# Mutating an antibody Fv against KhpA

The target is the RNA-binding protein KhpA from the Terrabacteria group: MAINYDVLIKNMVTPLVLHPEDVLVKTLADDGNELAIQVLVHEDDLGRVIGKGGKIASAIRTIVYAGASKEGKHVRIDIDAF

The starting Fv, with its heavy chain (HC) and light chain (LC) each numbered sequentially: VH: EVKLVESGGGLGQPGGSLRLSCATSGFEYGVGDDNWARQPPGKALEWLGFILSLWGGETTEYSASVKGRFTISRDNSQGILYLQMNTLRAEDSATYYCAREFFDGFEYWGQGTSVTVSS VL: DVLMTQTPLSLPVSLGDQASISCRFSQSLRYSYNDYFLEWYLQKSGQSPKLLIYKASKRASGVPDRFSGSGSGTDFTLKISRVEAEDLGVYYCFQSFDDPFTFGGGTKLEIK

Every structure and binding outcome here is a computed prediction, and nothing has been measured.

## Round 1

What happens with HC D33E in CDR-H1, plus HC L54I and G57I in CDR-H2?

Result: The trio is computed to be strongly favorable and becomes the working design. None of the old residues held a steady contact. Now HC I57 packs against target A59, T62 and I63, HC E33 meets target K52, and HC I54 grazes target L16 and A59. HC W55 also gains target M12 and I56. Covering this largely nonpolar helical surface plausibly explains the gain, though no one mutation can take the credit.

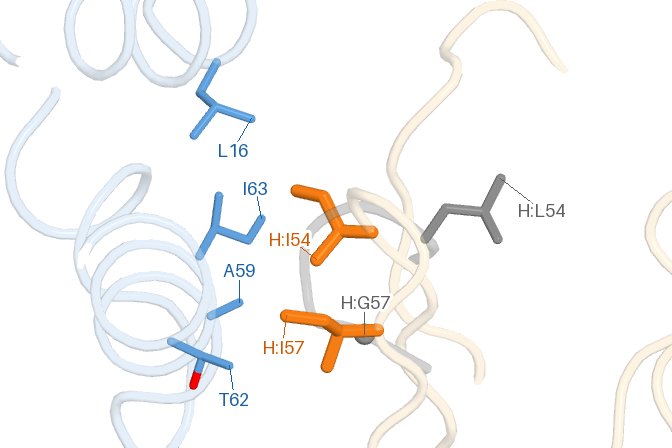
HC G57I and L54I near target L16, A59, T62 and I63, with the old binder overlaid on the new pose (old side chains gray, new orange, target blue). Throughout, dashed lines are the polar contacts of just the one model drawn; the text counts only contacts that most of the models share.

## Round 2

How do three aromatic swaps fare: HC W55F, HC F102Y in CDR-H3 and LC F37Y in CDR-L1?

Result: They are computed to be unfavorable and are dropped. The smaller ring at HC 55 loses target L16 and I56. LC Y37 hydrogen-bonds to the backbone of target G47 and G51 but gives up target I50, while HC Y102 makes no steady contact. Lost nonpolar packing may outweigh the new bonds.

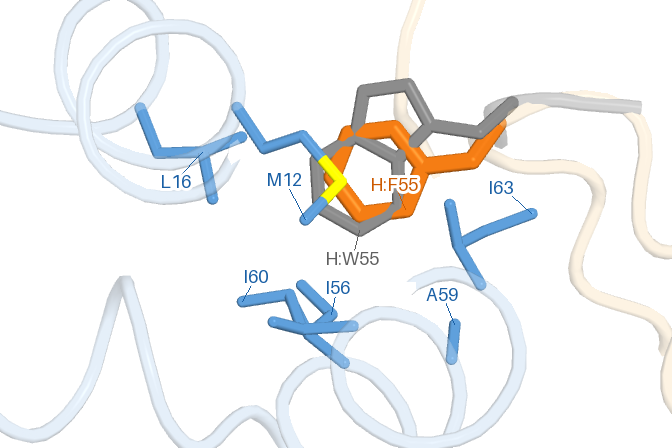
HC W55F with target M12, L16, I56, A59, I60 and I63.

## Round 3

What if CDR-L1 takes LC Y33S, Y36S and F37L?

Result: This set is computed to be unfavorable, so the working design stands. The three rings covered target D44, L46, G47 and I50 through K52. Neither serine keeps a steady contact, and LC L37 only brushes target G51 and G53. LC Y31 picks up target I50, apparently too little compensation.

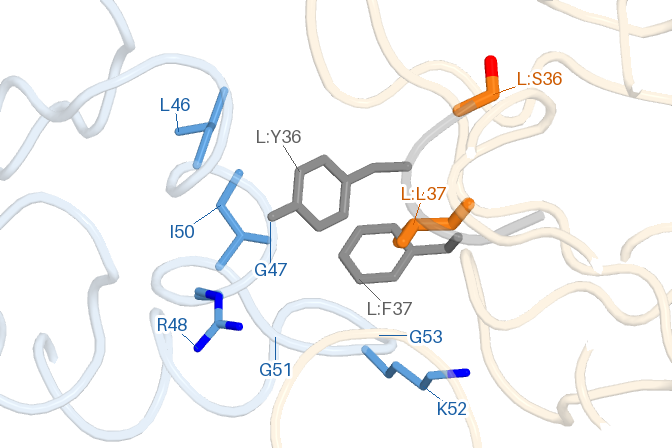
LC F37L and Y36S with target L46 to R48 and I50 to G53.

## Round 4

What does HC I57H do alone?

Result: Histidine is computed to be strongly unfavorable, and isoleucine stays. Of target A59, T62 and I63, the new ring retains only I63, and nearby HC W55 loses target I56 and A59. A branched hydrocarbon seems to fit this helix face much better than a flat, polar ring.

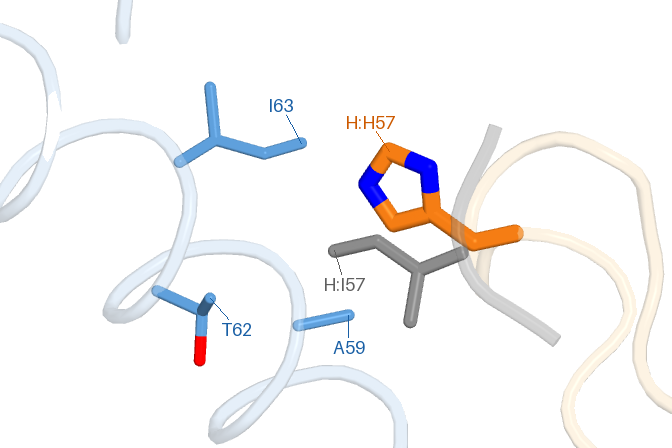
HC I57H with target A59, T62 and I63.

## Round 5

What follows from HC W55L and LC Y36N, together with LC S96W in CDR-L3?

Result: The combination is computed to be strongly unfavorable and is discarded. No reliable binding pose emerges, so the new contacts cannot be read. Shrinking two well-packed rings could contribute, as could placing tryptophan where a small serine lay against target K52 and G53.

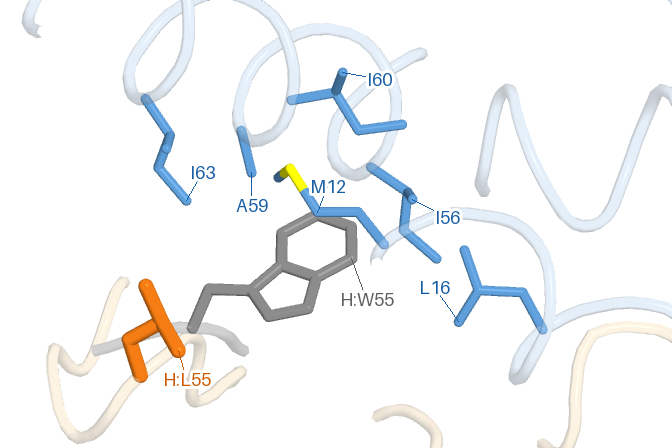
HC W55L overlaid on the earlier pose, with target M12, L16, I56, A59, I60 and I63.

## Round 6

Where do LC Y36W, F37T and S96V lead?

Result: They too are computed to be strongly unfavorable, and none is kept. LC W36 and T37 make no steady contacts, leaving the stretch from target D44 to G51 less covered. LC V96 still touches target K52 but loses serine's hydrogen bonds to K52 and G53. The idle tryptophan suggests that bulk alone does not secure packing.

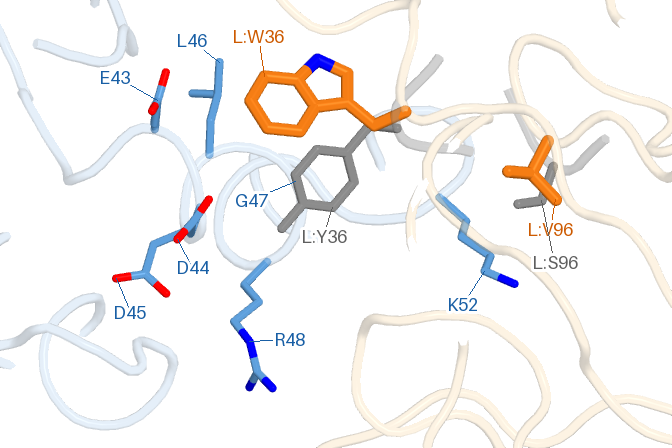
LC Y36W and S96V with target E43 to R48 and K52.

## Round 7

How does the design respond to HC E33L, LC F37G and LC S96N?

Result: The response is computed to be unfavorable, leaving the working design unchanged. HC L33 and LC N96 both touch target K52, but the hydrogen bonds at LC 96 vanish, as does all steady contact at LC 37. The pose shifts, and LC Y33 and Y36 lose target I50 and G47, respectively. The missing ring may have steadied its neighbors.

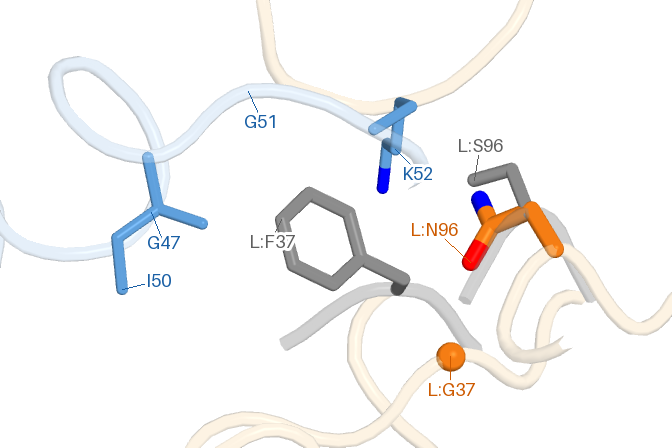
LC S96N and F37G with target G47, I50, G51 and K52.

## Round 8

What about HC F103L in CDR-H3, with LC R30P and N34L in CDR-L1?

Result: The change is computed to be roughly neutral and is not adopted. HC F103 packed against target L16 and R48, whereas leucine only skims R48. Neither LC position has a steady contact before or after. The ring at HC 103 therefore looks dispensable.

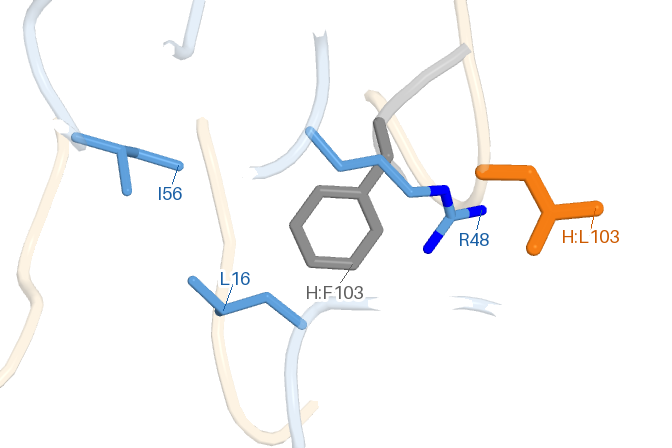
HC F103L with target L16, R48 and I56.

## Round 9

What comes of combining HC W55F with LC Y36L and S96A?

Result: Again the effect is computed to be about neutral, and the working design stays. HC F55 loses target L16 and I56, though HC I54 picks up I56. LC L36 holds only target L46, while LC K58 gains a salt bridge to target D44. LC A96 preserves the backbone hydrogen bond to target G53. Losses and gains may cancel.

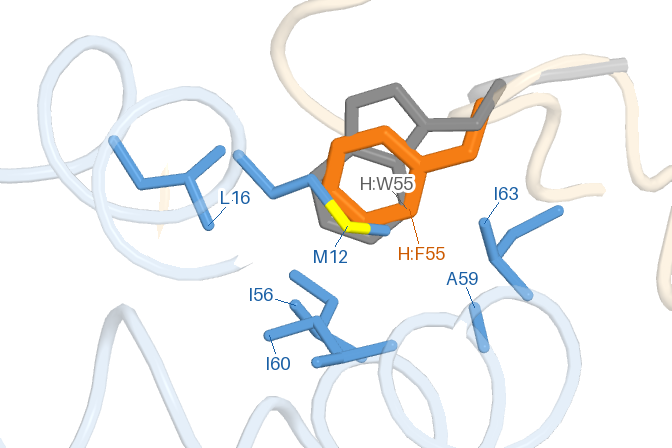
HC W55F beside target M12, L16, I56, A59, I60 and I63.

## Round 10

And if HC F103L accompanies LC Y36L and S96G?

Result: This grouping is computed to be favorable and becomes the working design. HC L103 packs against target R48, and LC L36 keeps target L46 and G47 while losing D44. LC G96 retains only the backbone bond to target G53, and LC F94 now meets target K52. Removing the serine side chain may make room around that lysine, but the three contributions cannot be separated.

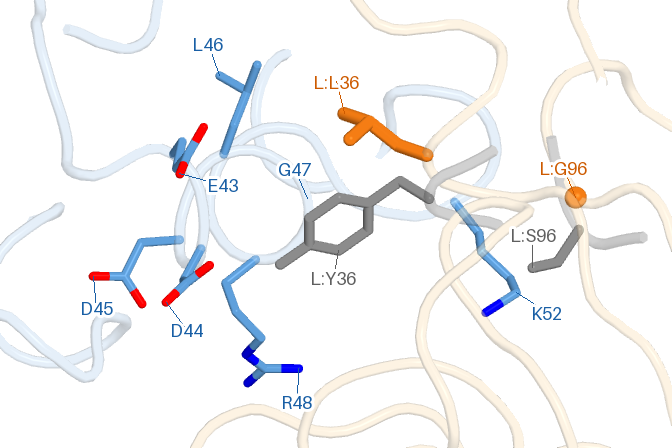
LC Y36L and S96G with target E43 to R48 and K52.

## Round 11

What does LC F37Y do by itself?

Result: The added hydroxyl is computed to be unfavorable, so phenylalanine remains. As in round 2, tyrosine bonds to the backbone of target G47 and G51 and loses target I50. A partly buried hydroxyl must shed water, and these bonds probably fail to repay both that cost and the lost packing.

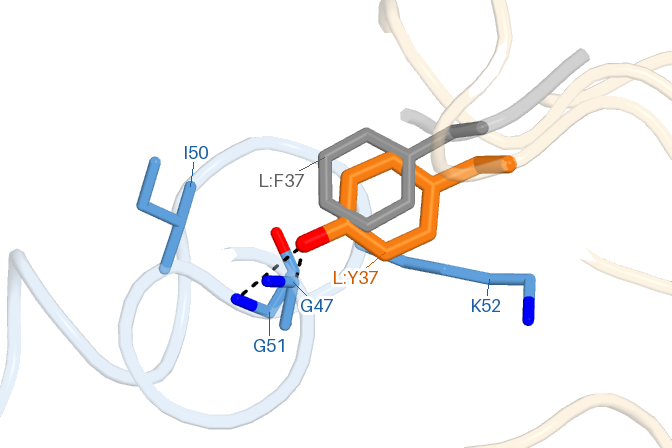
LC F37Y with target G47, I50, G51 and K52.

## Round 12

How do HC F102Y, LC L36V and, in CDR-L3, LC F101W fare together?

Result: They are computed to be strongly unfavorable and are set aside. The shorter LC V36 no longer reaches target L46 or G47. LC W101 keeps target K52 but trades G53 for K55, and HC 102 still has no steady contact. A poorer fit at either LC position could be responsible.

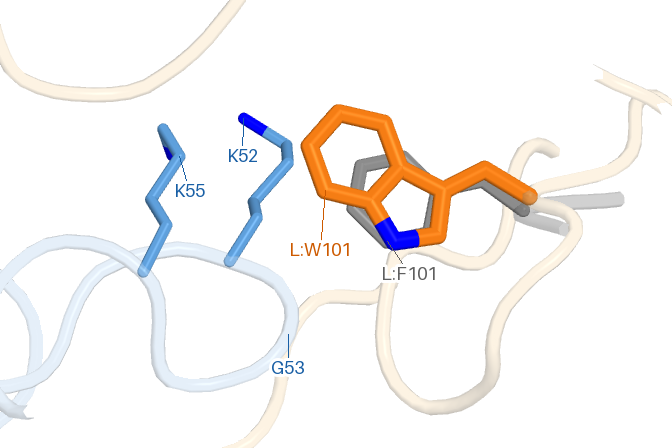
LC F101W with target K52, G53 and K55.

## Round 13

What happens when HC W55E and L103E join LC F101W?

Result: This variant is computed to be strongly unfavorable and goes no further. HC W55 lay against target M12, L16, A59, I60 and I63; glutamate merely grazes N11 and M12. HC E103 hardly meets target R48, despite their opposite charges, and LC W101 again trades target G53 for K55. The pose shifts, with HC I57 losing target A59 and T62. Charge on the nonpolar patch is a likely culprit.

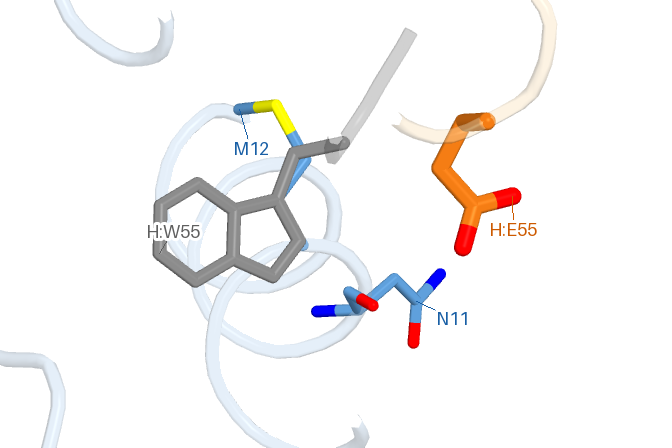
HC W55E with target N11 and M12, the old binder overlaid on the new pose.

## Round 14

What is the effect of LC G96N alone?

Result: Asparagine is computed to be unfavorable, and glycine is retained. LC N96 keeps the backbone bond to target G53 and adds packing and a hydrogen bond with target K52. HC E33 also regains K52, while LC F94 loses it. These contacts do not readily explain the outcome, though crowding around the lysine is possible.

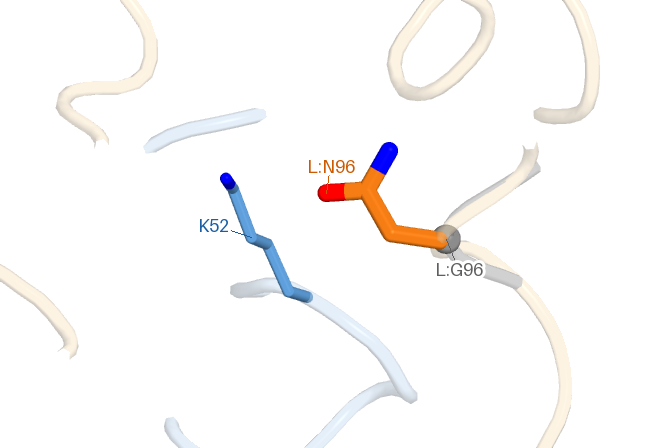
LC G96N with target K52.

## Round 15

What results from HC G105A in CDR-H3, with LC Y33S and F37I?

Result: The three are computed to be strongly unfavorable, and the working design holds. HC 105 only brushes target K52 either way. LC S33 loses target L46 and I50, and LC I37 keeps only target K52 from the ring's former footprint. A flat ring probably lies against the exposed backbone of target G47 and G51 better than a branched chain does.

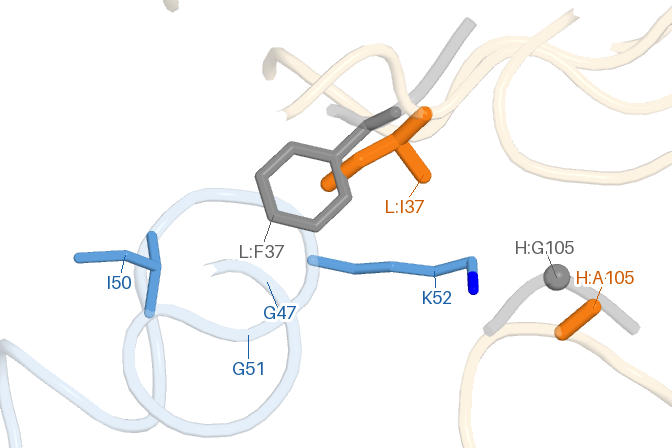
LC F37I and HC G105A with target G47, I50, G51 and K52.

## Round 16

What if HC F50Q in CDR-H2 and HC E101Y in CDR-H3 come with LC F101S?

Result: The set is computed to be unfavorable and is not carried forward. HC Q50 exchanges packing on target K55 for a hydrogen bond to target K52. HC Y101 touches K52 but cannot form a salt bridge, and LC S101 loses target G53 and scarcely reaches K52. HC E33 gains a salt bridge to K52 as LC E39 loses one. These lysines appear to need both nonpolar cover and countercharge.

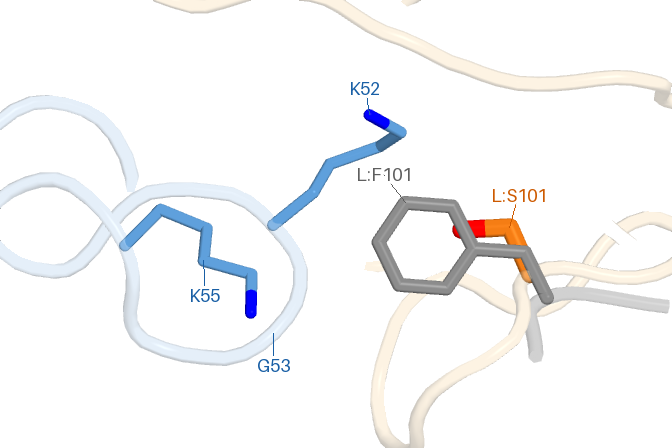
LC F101S with target K52, G53 and K55.

## Round 17

What does shortening the acid with HC E101D do?

Result: Aspartate is computed to be favorable and enters the working design. It keeps the salt bridge to target K52 while giving up glutamate's packing there. Elsewhere, HC L103 gains target I56 and LC K58 pairs with target D44. The shorter side chain may let the surrounding loops settle more closely.

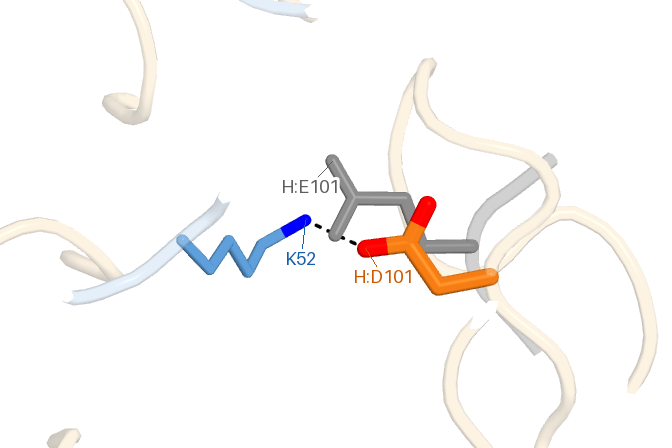
HC E101D with target K52.

## What KhpA wants from a binder

The best design carries HC D33E, L54I, G57I, E101D and F103L, with LC Y36L and S96G. It is computed to be strongly favorable relative to the start, and its predicted interface is confident.

Its sequence is: VH: EVKLVESGGGLGQPGGSLRLSCATSGFEYGVGEDNWARQPPGKALEWLGFILSIWGIETTEYSASVKGRFTISRDNSQGILYLQMNTLRAEDSATYYCARDFLDGFEYWGQGTSVTVSS VL: DVLMTQTPLSLPVSLGDQASISCRFSQSLRYSYNDLFLEWYLQKSGQSPKLLIYKASKRASGVPDRFSGSGSGTDFTLKISRVEAEDLGVYYCFQGFDDPFTFGGGTKLEIK

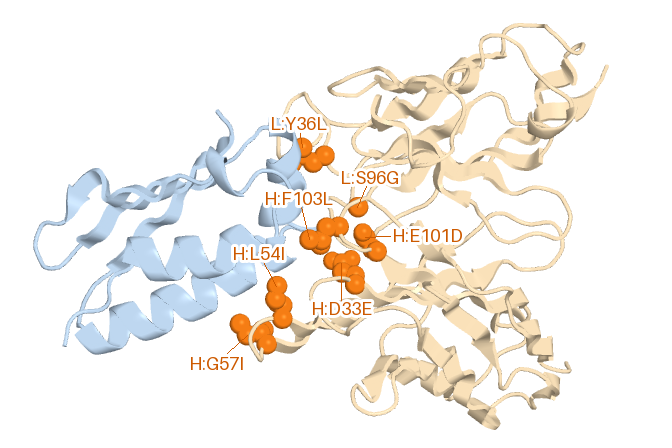
The final complex, with the target pale blue, the binder pale orange and side chains that differ from the start as orange spheres.

On the target's helical patch of M12, L16, I56, A59, I60, T62 and I63, the predictions favor nonpolar cover: a large aromatic at HC W55 and a branched hydrocarbon at HC I57. They also favor LC F37 across target G47 to K52, with leucines at LC 36 for target L46 and at HC 103 for target R48 and I56.

Around target K52 and G53, they favor a short acid at HC D101, a second acid at LC E39, rings at LC F94 and F101, and glycine at LC 96 bonding through its backbone. In the model, target K55 lies against HC F50 and pairs with HC E61 and LC D99, while target R48 pairs with HC D104 and target D44 with LC K58.

The predictions argue against polar or charged residues on the helical patch, replacing LC F37, stripping the rings from CDR-L1 and adding bulk at LC 96. An extra hydrogen bond is not expected to help here when it comes at the cost of nonpolar packing.